# Fitting a nanobody to a GatB/YqeY helical surface

How does a binder cover a surface where charged side chains lie among nonpolar ones? Burying hydrocarbon is usually favorable, but taking water away from a charge is costly unless a polar partner replaces it. A largely helical site on a GatB/YqeY domain-containing protein from Alphaproteobacteria poses this problem to a nanobody.

Target sequence: MPEHHPEPDHAGQMKARMRLDLKEAMKGKRAEEITVLRVLLAAIDNAEAPDIGSAPLQVAGLSNEVERLALSPEKLRAILAAEIADREQAAAQFAPLGQGERAEALLREAEIVRRYCGG

Starting nanobody: EVQLVESGGGLVQPGGSLRLSCAASGFISPASTMGWFRQAPGQEREFVAAISVGSGSTDYSDSAEGRFTISRDNAKNTVYLQMNSLKPEDTGVYFCARIRRFGSGAPLYVWGQGTQVTVSS

All structures and binding effects here are computed, and none is measured. Numbering is sequential along each chain, with no antibody scheme. Substitutions are always in the binder, and each mutant is compared with the parent sequence, the best design up to that point.

## The binding loops: CDR1, CDR2 and CDR3

Phe27 in CDR1 rests against target Lys75, Ala78, Ile79 and Ala82. If we introduce Phe27→Val, should we expect the binder to improve?

Prediction: No, expect no meaningful change. Valine keeps only target Ala78 and Ala82, while binder Leu108 trades target Gln93 for Phe94. The aromatic ring appears dispensable, but the parent sequence stays as it is.

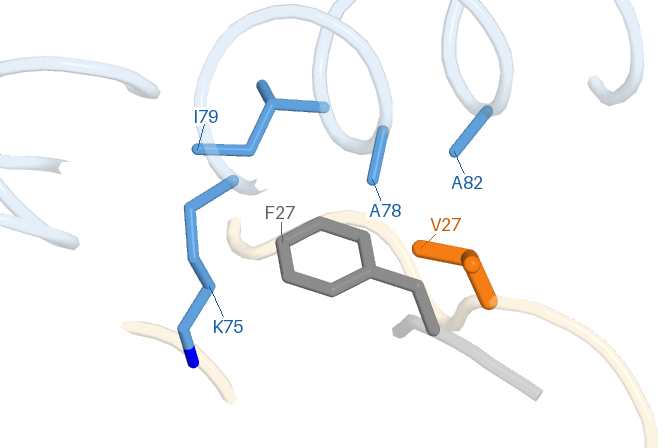
Phe27→Val beside target Lys75, Ala78, Ile79 and Ala82, with the old side chain gray, the new one orange and target residues blue. Throughout, dashed lines are the polar contacts of just the one model drawn; the description keeps to bonds found in a majority of the models.

Ala106 in CDR3 grazes target Phe94 and Arg102. What happens to binding if we go with Ala106→Phe?

Prediction: It is roughly unchanged. The ring lies against target Phe94 and Leu97, and binder Leu108 reaches target Asp86. These added contacts bring no clear benefit, and the substitution is dropped.

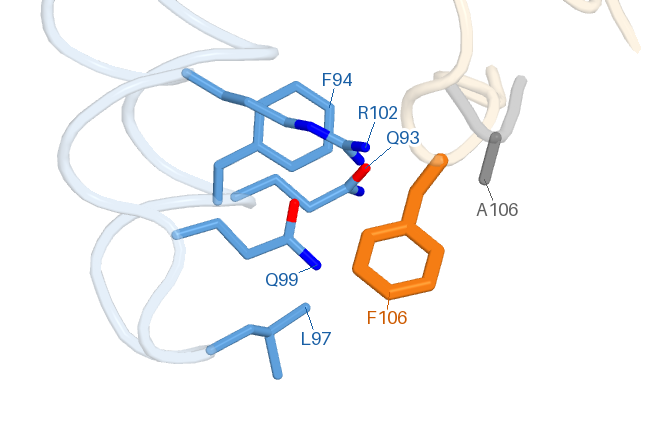
Ala106→Phe near target Phe94, Leu97 and Arg102.

Gly54 in CDR2 makes only glancing contact with target Asn46. Does Gly54→Asp compromise binding?

Prediction: It doesn't; it strengthens it, and Asp54 joins the parent sequence. The aspartate has no stable target partner, but the nanobody shifts. Binder Phe27 reaches target Ala43, binder Ser104 hydrogen-bonds to target Arg102, and binder Leu108 moves from target Ala90 to Asp86. The benefit is probably indirect, arising from this repositioning.

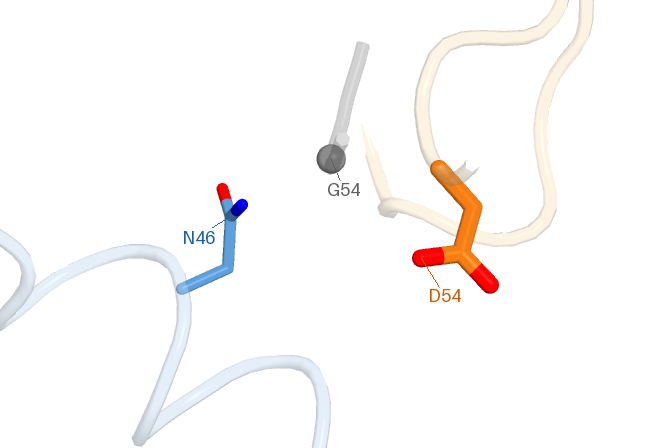
Gly54→Asp with target Asn46.

## CDR3 and the helix around target Asp86

Binder Arg100 forms salt bridges with target Glu83 and Asp86, close to the like charge of target Arg87. Binder Gly105 skims target Phe94 and Arg102. Should we expect improvement from Arg100→Asn + Gly105→Ile?

Prediction: No, expect a steep decline. The mutant cannot be placed reliably on the target and is discarded. Neutral asparagine cannot form the salt bridges, and isoleucine may crowd or stiffen the loop, but their effects cannot be separated.

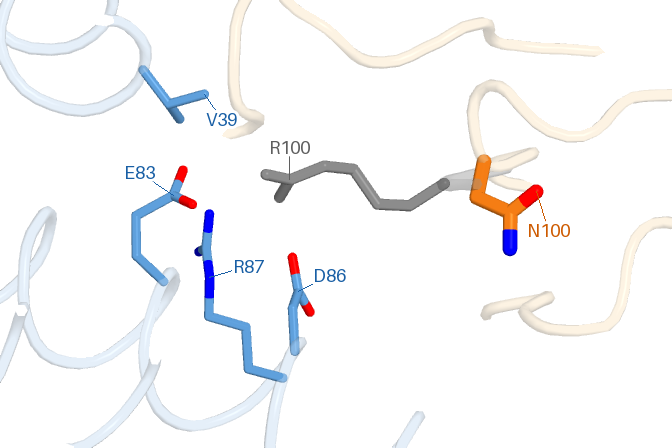
Arg100→Asn, overlaid on the parent's pose, near target Glu83, Asp86 and Arg87.

Binder Phe102 nestles among target Asp86, Arg87, Ala90 and Leu106. What happens to binding with Phe102→Glu?

Prediction: Binding gets much weaker, so phenylalanine stays. No dependable bound arrangement emerges. Glutamate probably fails because it removes a broad nonpolar face and brings negative charge near target Asp86.

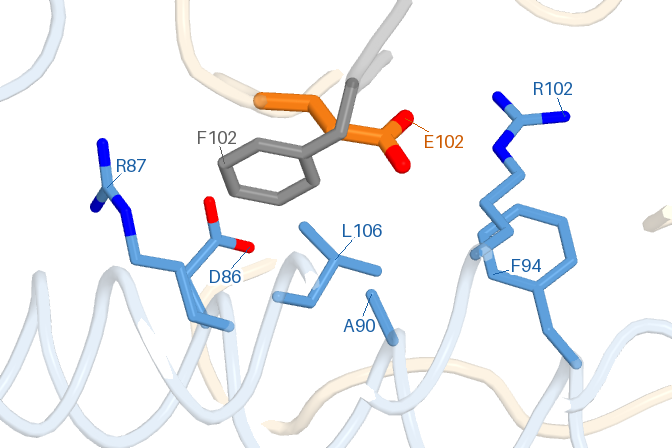
Phe102→Glu among target Asp86, Arg87, Ala90 and Leu106.

Binder Tyr109 has no lasting contact with the target. Does Tyr109→Ile compromise binding?

Prediction: No, binding is intact, though the substitution is not adopted. Isoleucine also lacks a steady partner, which may explain the tolerance. A new hydrogen bond from binder Asn74 to the backbone of target Asn46 makes little apparent difference.

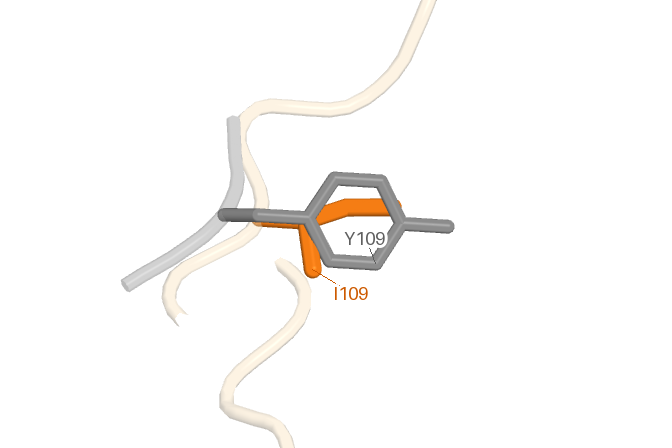
Tyr109→Ile, with no target residue near enough to show.

Binder Phe102 still sits against target Asp86, Arg87, Ala90 and Leu106. If we introduce Phe102→Tyr, should the binder improve?

Prediction: No, expect a large decline, leaving the parent sequence unchanged. The mutant's position on the target is uncertain, so no contacts explain the loss. Tyrosine adds only a hydroxyl, which may be hard to accommodate as this particular parent sits.

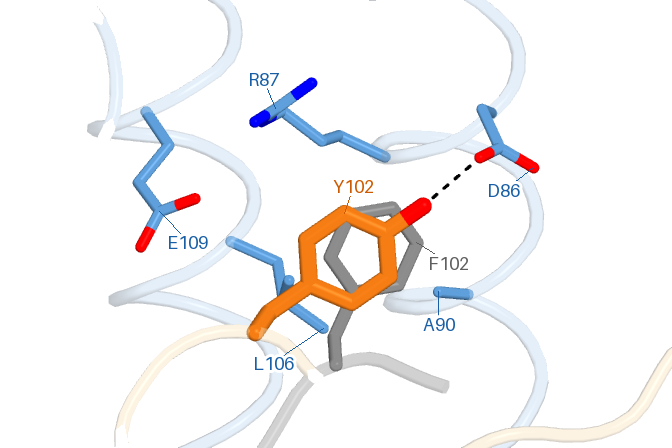
Phe102→Tyr near target Asp86, Arg87, Ala90, Leu106 and Glu109.

## CDR1 and the patch around target Ile79

In the current parent sequence, binder Phe27 touches target Ala43, Ile79 and Ala82. What happens to binding if we go with Phe27→Ile?

Prediction: It improves, and Ile27 is carried forward. Isoleucine lies along target Lys75, Ala78, Ile79 and Ala82, while binder Pro30 gains target Ala42. It seems to fit this helical face better than the flat ring does, with reach that valine lacks.

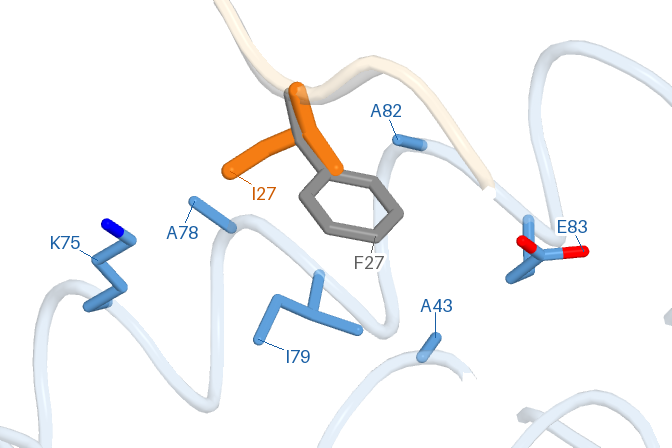
Phe27→Ile beside target Ala43, Lys75, Ala78, Ile79 and Ala82.

Binder Ile27 now covers target Lys75, Ala78, Ile79 and Ala82. Does Ile27→Trp compromise binding?

Prediction: Yes, binding is compromised, and isoleucine stays. Tryptophan keeps target Ile79 and Ala82 but exchanges Lys75 and Ala78 for Ala43 and Glu83. Binder Asn74 gains a backbone hydrogen bond to target Asp51, but binder Asp73 also approaches that acid. Poorer fit and charge repulsion could both contribute.

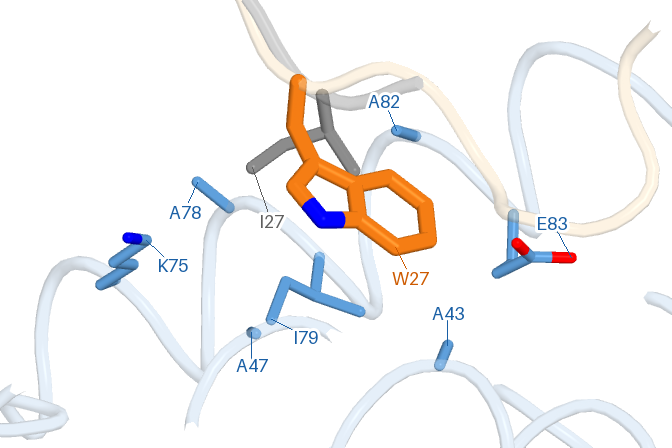
Ile27→Trp near target Ala43, Ile79, Ala82 and Glu83.

## CDR3 and the patch around target Phe94

Binder Ala106 only brushes target Phe94. If we introduce Ala106→Val, should we expect improvement?

Prediction: No, expect about the same binding. Valine makes only faint contact with target Gln93 and Phe94 and is not kept. As with phenylalanine, extra hydrocarbon here seems to offer little.

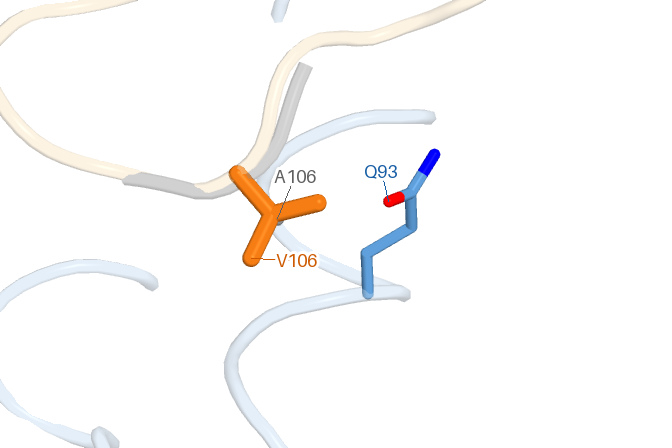
Ala106→Val beside target Gln93.

Binder Arg100 pairs with target Glu83 and Asp86, and binder Leu108 leans on target Asp86 and Gln89. What happens with Arg100→Ser + Leu108→Phe?

Prediction: Binding gets far weaker, and neither substitution is kept. Ser100 scarcely reaches target Asp86, the nanobody shifts, and binder Pro30 leaves target Ala42. Phe108 spreads over target Gln89, Ala90, Gln93 and Phe94. The missing salt bridges are the likeliest cause, although Arg100 is not changed alone.

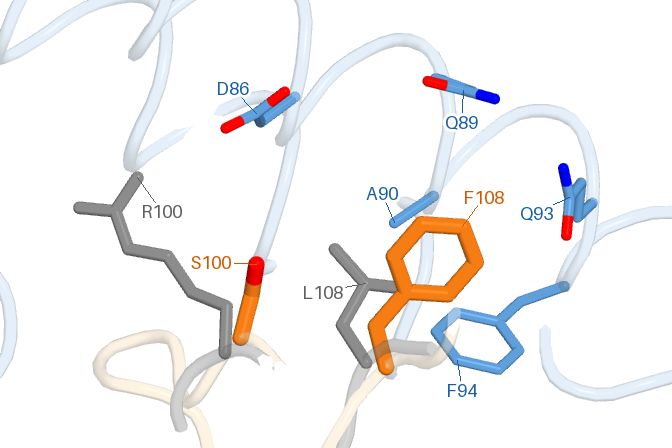
Arg100→Ser + Leu108→Phe, with the parent overlaid on the new pose, near target Asp86, Gln89, Gln93 and Phe94.

## CDR1 between target Ala43 and Glu83

Binder Ser29 hydrogen-bonds to target Glu83. Does Ser29→Arg compromise binding?

Prediction: Yes, severely, so serine stays. Arginine presses against target Ala82 and Glu83 and forms salt bridges with Glu83 and Asp86. These attractive contacts do not explain the loss. Possibly the long cation competes with binder Arg98 and Arg100, which already serve those acids.

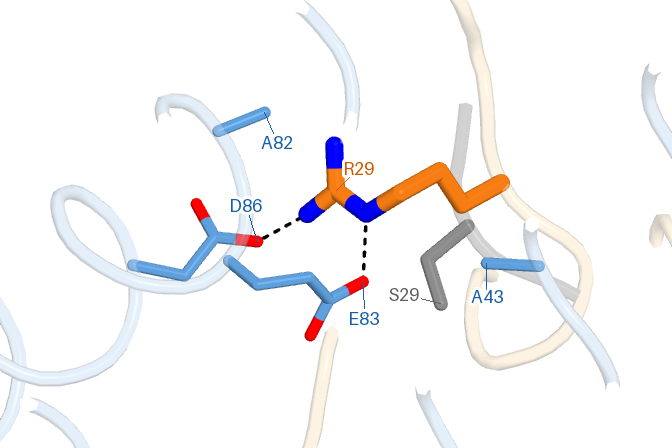
Ser29→Arg near target Ala82, Glu83 and Asp86.

Binder Ile27 contacts target Lys75, Ala78, Ile79 and Ala82, while binder Pro30 rests on target Ala42, Ala43 and Asn46. Should Ile27→Phe + Pro30→Lys improve the binder?

Prediction: No, expect a sharp decline, and the pair is dropped. Phe27 retains only target Ala82, and Lys30 just grazes target Asn46. Binder Ala106 gains a backbone hydrogen bond to target Arg102 and binder Leu108 reaches target Ala90, apparently too little to offset the lost CDR1 packing. Phenylalanine is already less favored at position 27, so lysine's share is unclear.

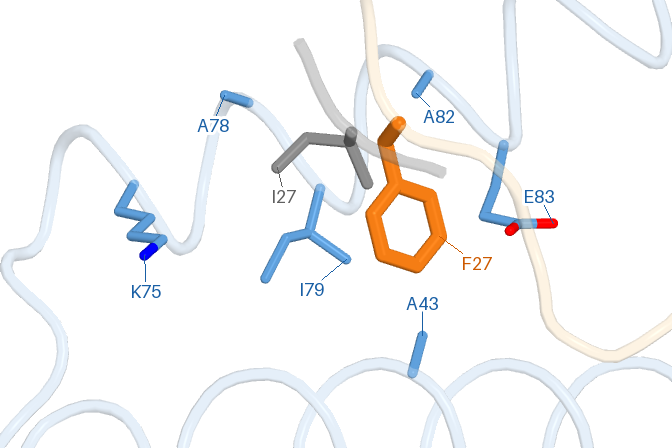
Ile27→Phe beside target Lys75, Ala78, Ile79 and Ala82.

## CDR3 beside target Gln93 and Arg102

Binder Ala106 and Pro107 lightly touch target Phe94 and Gln93, respectively. What happens to binding with Ala106→Asp + Pro107→Ala?

Prediction: Binding gets weaker, and the parent sequence stands. Asp106 lies against target Phe94 and Arg102, forming a salt bridge with the latter, while Ala107 skims target Gln93 and Phe94. The contacts suggest no reason for a decline. Losing proline's rigidity may cost more than the bridge returns.

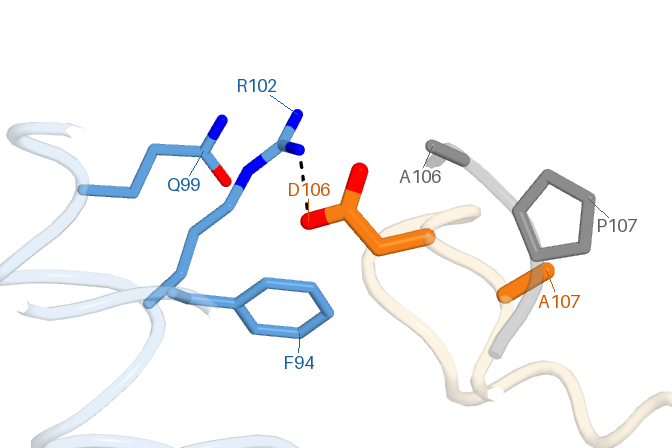
Ala106→Asp + Pro107→Ala, with the parent overlaid on the new pose, near target Phe94, Gln99 and Arg102.

Binder Ala106 grazes target Phe94, and binder Leu108 rests on target Asp86 and Gln89. Does Ala106→Asp + Leu108→Ser compromise binding?

Prediction: It doesn't; it strengthens it, and both substitutions enter the parent sequence. Ser108 hydrogen-bonds to target Gln89 and Gln93 and touches target Ala90. Binder Tyr109 gains backbone hydrogen bonds to the same glutamines, as binder Asp106 and Ser104 do to target Arg102, though binder Pro30 loses target Ala42. A small polar residue at 108 plausibly lets the loop settle against the helix, but the gain belongs to the pair.

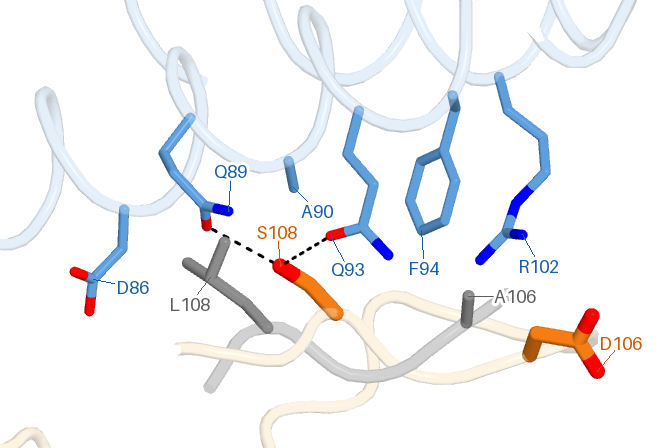
Ala106→Asp + Leu108→Ser near target Gln89, Ala90, Gln93 and Arg102.

## CDR1 and CDR3 around the acidic patch

Binder Ser29 retains its hydrogen bond to target Glu83. If we introduce Ser29→Val, should we expect improvement?

Prediction: No, expect a large decline, so serine remains. Valine finds no steady partner and the nanobody moves, with binder Ile27 losing target Ala78 and Ile79 and binder Pro30 losing target Ala43. Together with the arginine mutant, this suggests that position 29 needs both small size and hydrogen bonding.

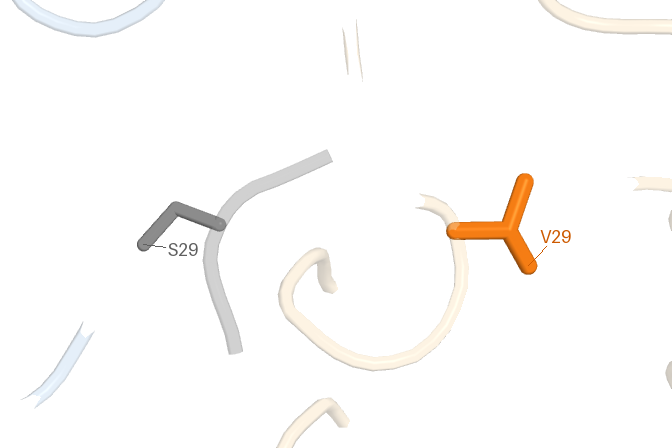
Ser29→Val, with the parent overlaid on the new pose and no target residue near enough to show.

With the revised CDR3, binder Phe102 still contacts target Asp86, Arg87, Ala90 and Leu106. What happens if we go with Phe102→Glu now?

Prediction: Binding again gets much weaker, and the mutant is set aside. It has no reliable placement. The added hydrogen bonds apparently cannot make up for exchanging this ring for a carboxylate.

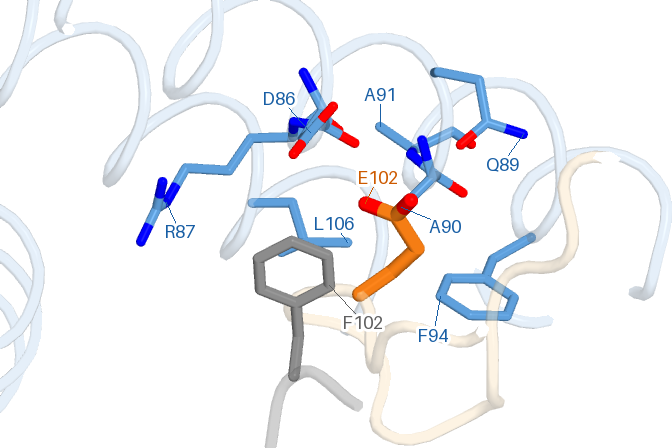
Phe102→Glu, overlaid on the parent's pose, among target Asp86, Arg87, Ala90 and Leu106.

Binder Pro30 sits against target Ala43 and Asn46, and binder Arg98 forms a salt bridge with target Asp86. Does Pro30→Asn + Arg98→Ile compromise binding?

Prediction: Yes, greatly, and neither is retained. Asn30 keeps only target Asn46, and Ile98 has no lasting contact. Binder Ile27 leaves target Ile79, while binder Ser104 and Ser108 lose hydrogen bonds to target Arg102 and Gln89, respectively. Losing the proline, the salt bridge or both could loosen the two loops.

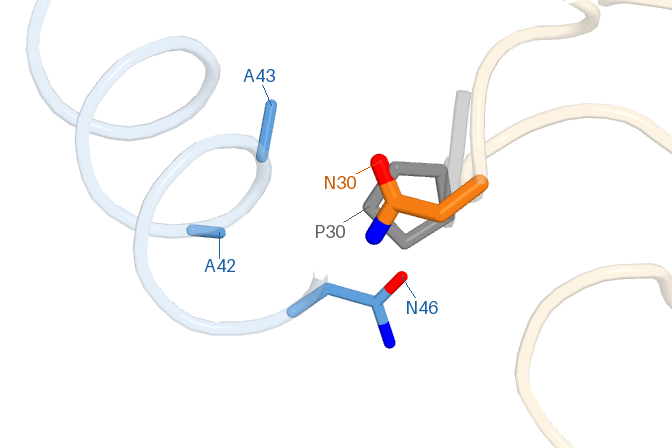
Pro30→Asn beside target Ala42, Ala43 and Asn46.

Binder Phe102 meets target Asp86, Arg87, Ala90 and Leu106 as before. Should we expect Phe102→Tyr to improve this parent sequence?

Prediction: No, expect no meaningful change, and phenylalanine stays. Tyrosine holds target Arg87, Ala90 and Leu106, though binder Ser108 and Tyr109 lose their hydrogen bonds to target Gln89. The earlier large penalty is absent, which suggests that the substitutions adopted since then help the interface tolerate the hydroxyl.

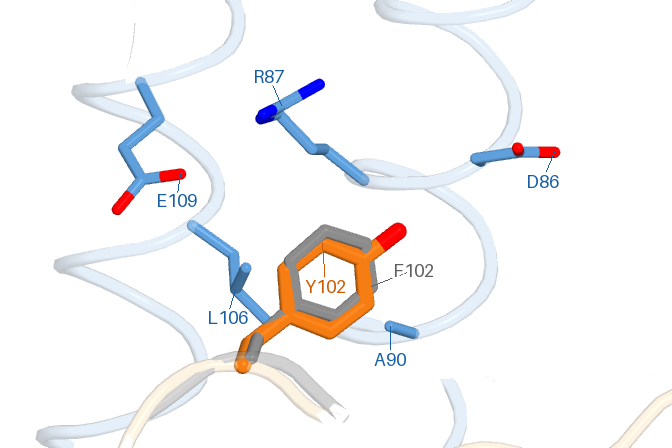
Phe102→Tyr among target Asp86, Arg87, Ala90, Leu106 and Glu109.

## The whole interface

The best design carries Phe27→Ile + Gly54→Asp + Ala106→Asp + Leu108→Ser. It is predicted to bind far better than the starting nanobody, and its interface is modelled with confidence.

Final sequence: EVQLVESGGGLVQPGGSLRLSCAASGIISPASTMGWFRQAPGQEREFVAAISVDSGSTDYSDSAEGRFTISRDNAKNTVYLQMNSLKPEDTGVYFCARIRRFGSGDPSYVWGQGTQVTVSS

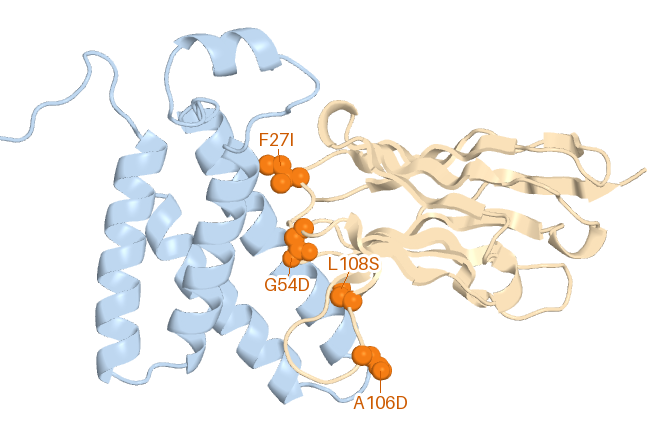
The final complex, with the target pale blue, the binder pale orange and side chains that differ from the start as orange spheres.

In CDR1, the predictions favor a medium-sized branched side chain, Ile27, against target Ala78, Ile79 and Ala82. They also favor small, polar Ser29 facing target Glu83. Pro30 on target Ala43 and Asn46, and Arg98 and Arg100 at the acidic patch, look worth preserving, although each is replaced only alongside another substitution.

Further along CDR3, they favor an aromatic ring at 102 against target Arg87, Ala90 and Leu106, with phenylalanine more dependable than tyrosine. Asp106 and Ser108 together, with Pro107 retained, support hydrogen bonds to target Gln89, Gln93 and Arg102. Asp54 in CDR2 appears to help indirectly.

The predictions argue against tryptophan at binder position 27, arginine or valine at 29, and glutamate at 102, and they give no reward for extra hydrocarbon at 106. They favor keeping the existing packing and charge pairs, since even a new salt bridge can accompany weaker predicted binding.